The target is a fibronectin-binding autotransporter adhesin from Nitrosospira sp. Nsp11.

Target sequence: MPLVHAQQNLTLDASGAAAGAGGTGSWDTSSPSWFNGTTFQAWHNLASDNAIFDGTAGSVTLDTPITAYNPTFSTNGYIIDRGTLTLSGASPTVIVDAPMAIINSNLGGSSGLRKGGAGTLVLT

Starting minibinder: QLKREKVDKSDLEPIDLSELKNFLPEPLELIGEFGVLESKDGNTLYIVTDKEDDALYITKEDIKQ

Predicted complex (target, then binder):
């Protein structure tokens, strides 16, 4: 019997209560800071989910190694900081639909990188 | 410094992202829409678009002093 985890588009909400309102906070695997469209859940590294950074831009600090598929930055000014962000899956794409997003974190992954969106992605 | 050549994208491999800064200076400002691939021998970085056969490239030899 196939058990299929459908890839989710999870929207950051640092407050854990405002349906994807973004903000400043930690990216870890225990905080219920990811809005799935219905409820809040923790980030699961093995799920190959997409991370959406919308709402109010902030500094998102990786407190533990994080694996994600496609990060999307919809609000100008997000900074992903510290730690290692591993991009997994086939052809992972960082989409910047706002003027600029910054990734200070180390990038990992052996599946390459595509850049989407008209905005500027800064890797430090 | 980036050179341009025609390339068959099927001949290229996904880059290991931990190696990206070995080819490019930091901070790296990525504008527009593209993919980042590498040659099968790992010595050449290619920046490619879906719309063109031409790719911008840099080799590890181009970076070394």

All structures and effects described here come from computational prediction of the complex, not from measurement.

Step 1, P14L+L17Q+E26A+G32Y, ranks far worse than the starting design and yields no reliable model of the complex. Binder Leu17 originally lies against target Leu87, Leu107 and Leu113, a nonpolar patch that probably suits glutamine poorly. The mutations also replace binder Pro14, which rests on target Ser111, so the cause is not isolated.

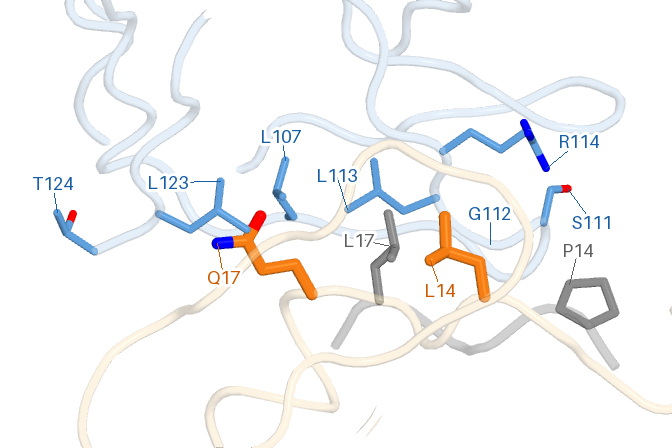
L17Q and P14L overlaid on the earlier pose near target Leu107, Ser111 and Leu113, with old side chains gray, new ones orange and target residues blue. Throughout, dashed lines are the polar contacts of just the one model drawn; the text goes by what most predictions agree on, which may be fewer bonds.

In step 2, I15V+L30K+E33Q+V36L comes out behind in the prediction, and its placement is uncertain. Binder Leu30 originally covers target Leu121 and Leu123, where a charged lysine is a plausible liability. Binder Ile15 and Val36 form backbone hydrogen bonds, which their replacements could in principle keep.

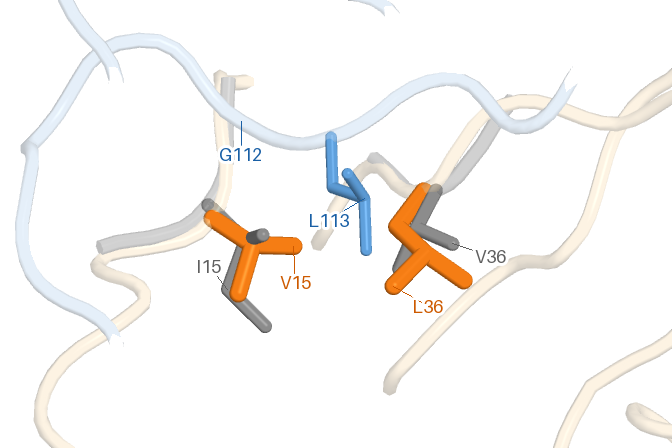
I15V and V36L beside target Gly112 and Leu113.

Step 3, G35E, is favored by the calculation and becomes the parent sequence for further mutations. Binder Gly35 only grazes target Leu113 and Arg114, whereas glutamate lies along Arg114 and forms a salt bridge with it. Giving this positive side chain an acidic partner likely explains the gain.

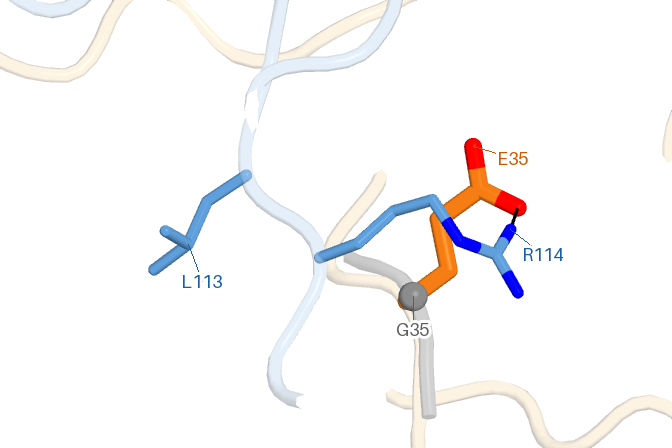
G35E with target Leu113 and Arg114.

In step 4, S18L+I31K outperforms the parent sequence in silico and is carried forward. Binder Leu18 keeps serine's backbone hydrogen bond to target Leu107 and adds packing against Gly108. Binder Lys31 gives up isoleucine's packing on target Thr120, while binder Gly32 gains a backbone hydrogen bond to target Gly119. Either mutation could be responsible.

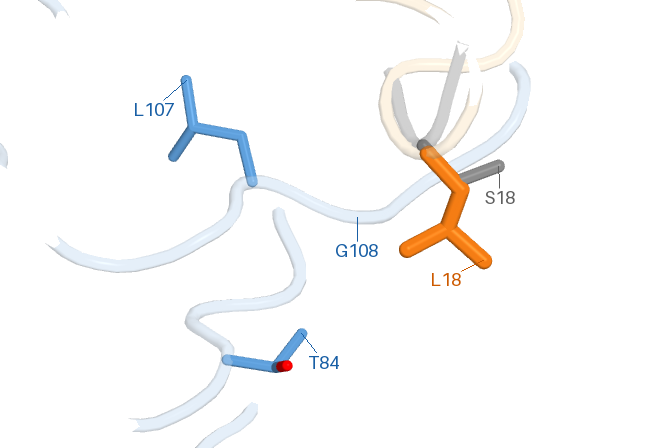
S18L near target Thr84, Leu107 and Gly108.

Step 5, G32D, ranks about the same and is not kept. Aspartate loses glycine's backbone hydrogen bonds to target Lys115 and Gly119. Its neighbors appear to compensate, as binder Lys31 now bonds to target Lys115 and Ala118, and binder Glu33 to target Gly117.

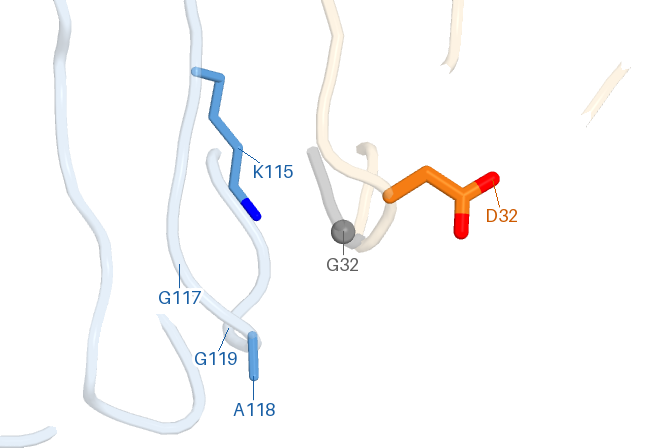
G32D beside target Lys115, Gly117, Ala118 and Gly119.

K9Y, in step 6, is expected to hurt. Binder Lys9 sits near the like charge of target Arg114, and tyrosine makes no lasting contact with the target. Removing a repulsion would ordinarily help, so the contacts do not explain this result.

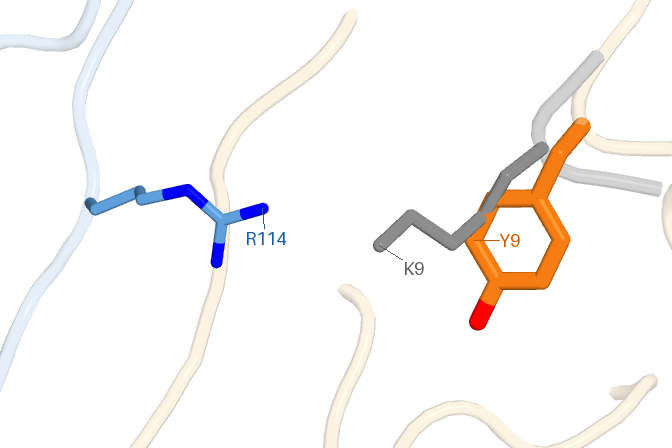
K9Y and target Arg114.

Step 7, I15L+L30F, is strongly disfavored by the calculation. Both positions keep their backbone hydrogen bonds, to target Gly112 and Leu121 respectively, and the new ring rests on target Leu123. However, binder Gly32 loses its bond to target Gly119. The larger residue may disturb the adjoining loop, although I15L could also contribute.

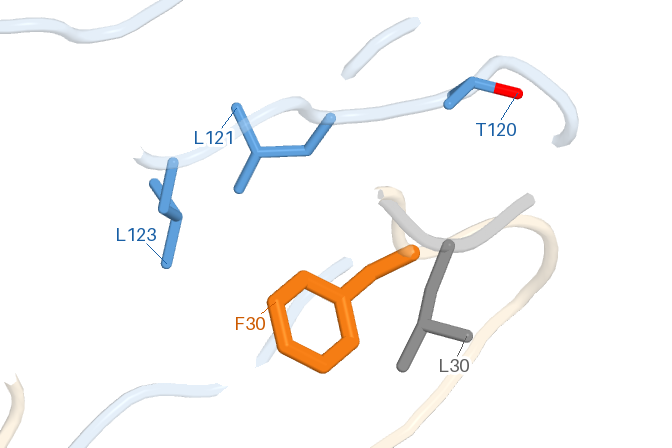
L30F with target Thr120, Leu121 and Leu123.

In step 8, L17A+K21N+P27V+E33F falls far behind in the prediction. Binder Ala17 retains the backbone bond to target Gly109 but no longer reaches Gly112 or Leu113. Binder Asn21, Val27 and Phe33 still meet target Asn106, Thr124 and Gly116, respectively, so an underfilled nonpolar patch is one reasonable explanation.

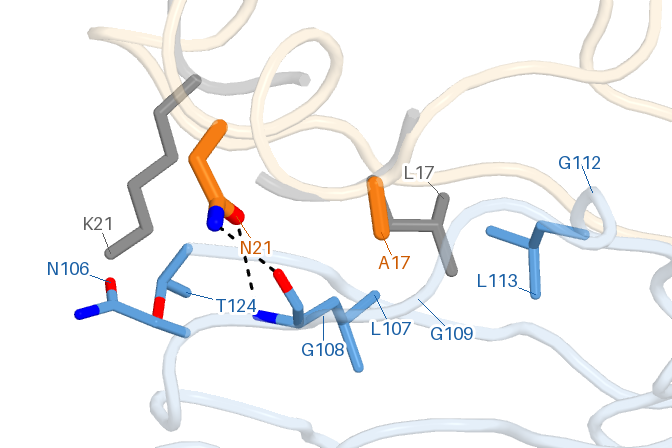
L17A and K21N near target Asn106, Leu107, Gly109 and Leu113.

Step 9, K21L+L28Y+K31R+E35A, ranks far worse, with no dependable binding geometry. Alanine cannot form the salt bridge to target Arg114, and leucine lacks the polar tip with which binder Lys21 can bond to target Asn106. Tyrosine also replaces binder Leu28, which lies against target Leu123. Any of these changes may matter.

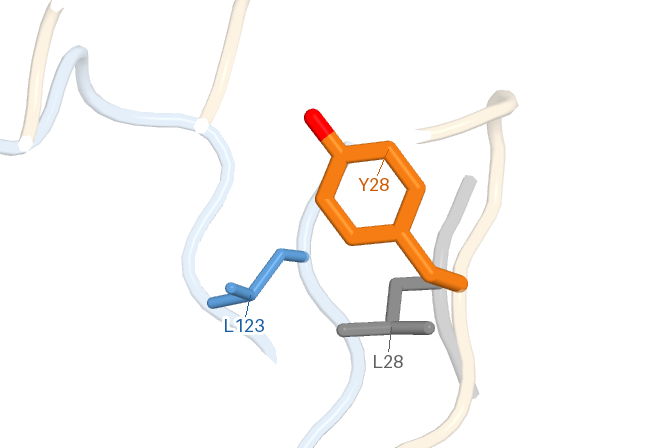
L28Y beside target Leu123.

In step 10, F34T leaves the ranking essentially unchanged and is not adopted. Threonine preserves the backbone hydrogen bond to target Lys115 but loses the ring's packing there, while binder Leu30 gains contact with target Lys115 and Leu121. The aromatic ring therefore seems dispensable.

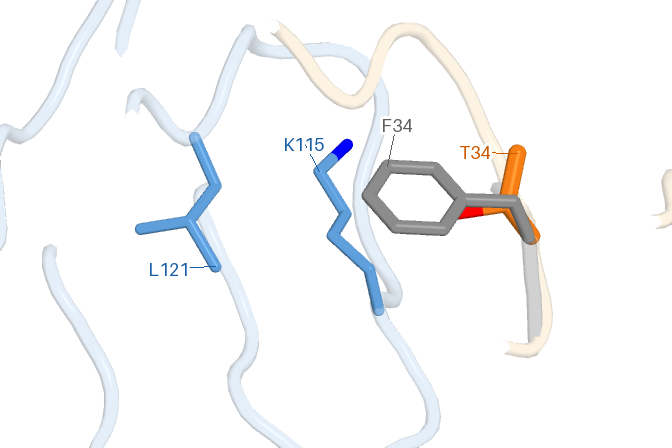
F34T with target Lys115 and Leu121.

Step 11, P27D+L28S+G32F+F34W, underperforms by a wide margin in silico and cannot be placed with confidence. Serine removes the nonpolar side chain that covers target Leu123, and aspartate puts a charge where binder Pro27 meets target Thr124. The bulky rings may also crowd target Lys115, but these effects cannot be separated.

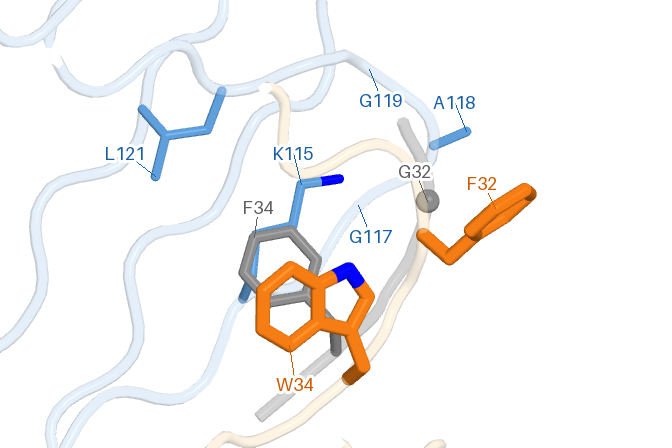
G32F and F34W near target Lys115, Gly119 and Leu121.

In step 12, L18S+F34T+E38M+V48P comes out ahead in the prediction and becomes the parent sequence. Binder Ser18 loosens the contact with target Leu107 and Gly108, Thr34 keeps both bonding and packing with target Lys115, and binder Met38 and Pro48 have no stable target contact. Elsewhere, binder Ile15, Asp16 and Leu30 gain packing on target Gly112, Ser110 and Lys115, respectively, suggesting an indirect adjustment of the fit.

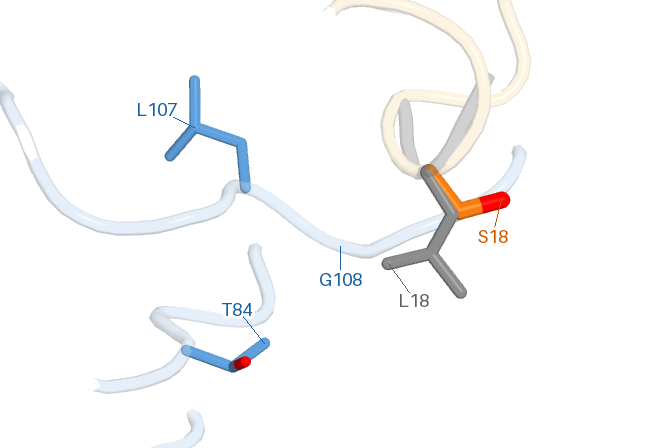
L18S near target Thr84, Leu107 and Gly108.

Step 13, I15F+L17V+K21S+E33Q, is expected to hurt considerably. Binder Val17 falls short of target Leu87 and Leu113, and binder Ser21 loses lysine's contacts with target Asn106 and Thr124. Binder Phe15 and Gln33 keep the contacts of their predecessors, which makes the shortened side chains the likelier cause.

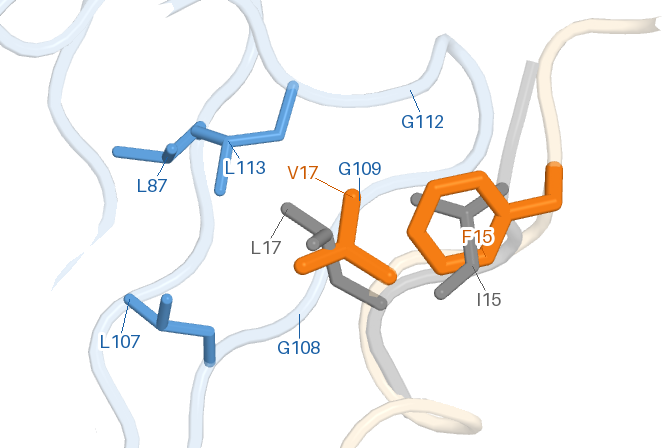
L17V and I15F with target Leu87, Leu107, Gly112 and Leu113.

In step 14, I15F+E26K+L56E+D62S ranks better, and all four mutations are retained. Binder Phe15, like isoleucine, bonds through its backbone to target Gly112 and lies against it. Binder Lys26 only brushes target Leu123 and Thr124, while binder Glu56 and Ser62 make no persistent contact. A flat ring may cover glycine well, but the contacts do not establish the source of the gain.

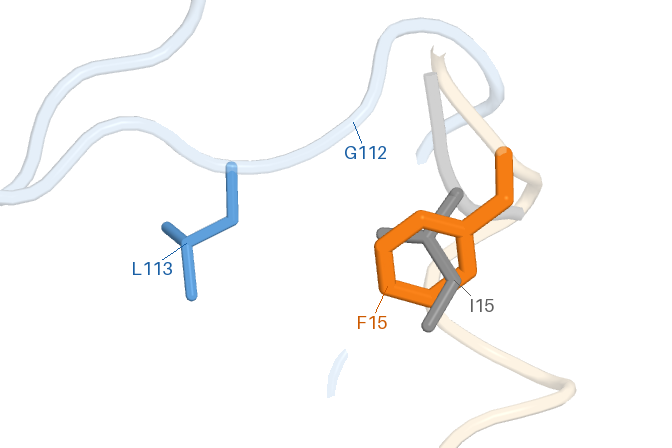
I15F beside target Gly112 and Leu113.

The calculation strongly disfavors step 15, F15H+D16L+G32L+E35Q. Binder His15 loses the bond and packing at target Gly112, Leu16 leaves target Ser110, and Leu32 loses the bonds to target Lys115 and Gly119. Binder Gln35 still lies against target Arg114 but offers no opposite charge. Loosening both binder loops together probably contributes.

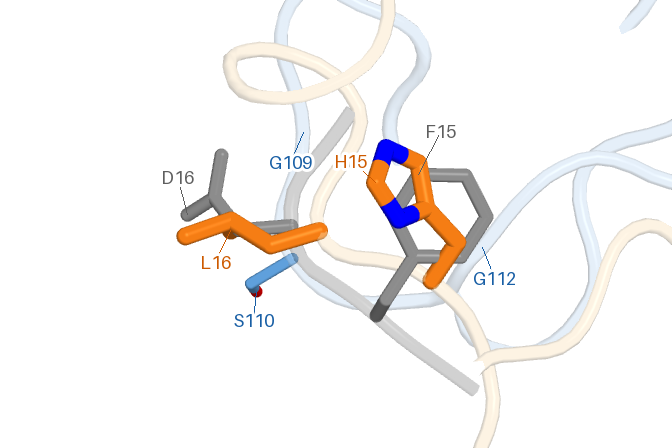
F15H and D16L near target Gly109, Ser110 and Gly112.

In step 16, F15I+N22K+D53K+T59K comes out far behind. Binder Ile15 keeps phenylalanine's contacts with target Gly112, although binder Leu17 loses its own, and none of the new lysines steadily engages the target. The contacts explain little of so large a drop. Loss of the ring may matter, as may added positive charge on a binder facing target Arg114 and Lys115.

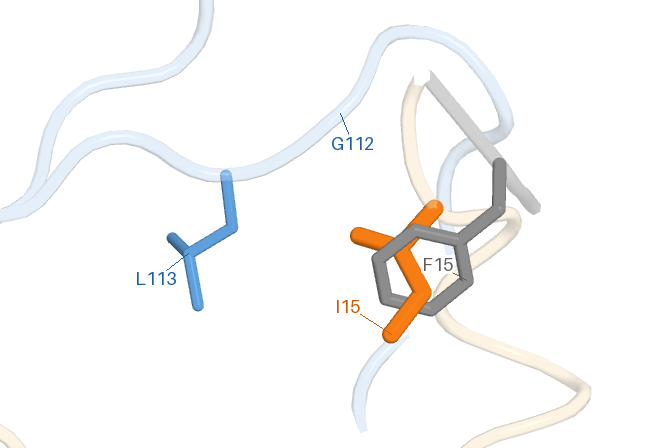
F15I with target Gly112 and Leu113.

Step 17, L17M, underperforms the parent sequence in silico. Methionine keeps all of leucine's contacts and adds packing on target Pro92 and Gly109, so broader contact alone does not improve the ranking. Leucine's branched, less flexible side chain may simply fit this patch better.

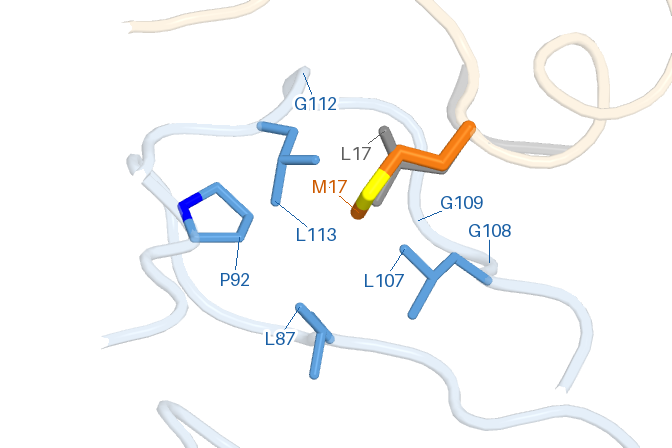
L17M among target Leu87, Pro92, Leu107 and Leu113.

In step 18, F15Y+D16M+L30F+E35M ranks far worse, and the modelled complex is unreliable. Methionines replace the acidic residues beside target Ser110 and Arg114, and tyrosine adds a hydroxyl to the ring at target Gly112. Phenylalanine may fit poorly where binder Leu30 meets target Lys115 and Leu121, consistent with step 7, though neither step isolates it.

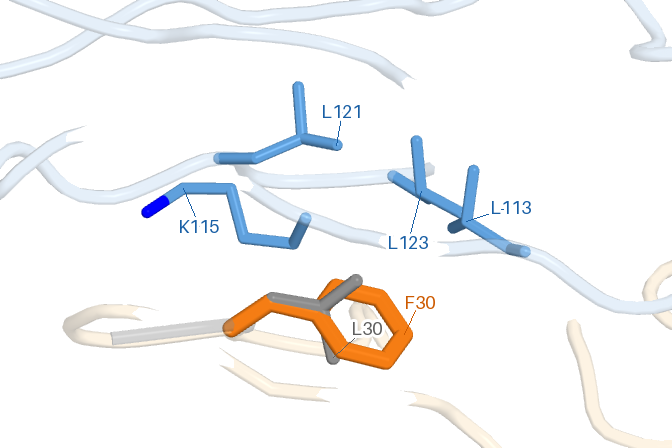
L30F near target Leu113, Lys115, Leu121 and Leu123.

The best design is the product of step 14, which ranks far better than the start and has a confidently predicted interface. It carries I15F+E26K+I31K+F34T+G35E+E38M+V48P+L56E+D62S, with position 18 back to serine.

Final sequence: QLKREKVDKSDLEPFDLSELKNFLPKPLELKGETEVLMSKDGNTLYIPTDKEDDAEYITKESIKQ

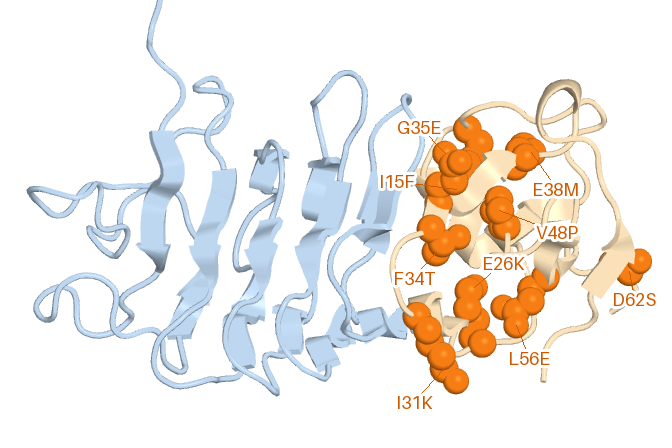
The whole final complex, with the target pale blue, the binder pale orange and side chains that differ from the start as orange spheres.

Against this target, the predictions favor a framework of backbone hydrogen bonds. Binder positions 28 and 30 pair with target Leu123 and Leu121, positions 34 and 36 with target Lys115 and Leu113, and positions 15, 17 and 18 with target Gly112, Gly109 and Leu107.

The clearest side-chain preferences are leucine at binder position 17, against target Leu87, Leu107 and Leu113, and glutamate at 35, beside target Arg114, although the final model shows packing there without the salt bridge. Combined mutations suggest, less firmly, keeping leucines at binder positions 28 and 30 over the target's leucines, and phenylalanine at 15 over target Gly112. Binder position 34 accepts threonine or phenylalanine, and 32 accepts glycine or aspartate.

The calculations disfavor methionine at binder position 17 and tyrosine at 9. On the weaker evidence of combinations, they also argue against short or polar residues at 17, lysine or phenylalanine at 30, bulky residues at 32, uncharged residues at 35, and several extra lysines added at once away from the interface.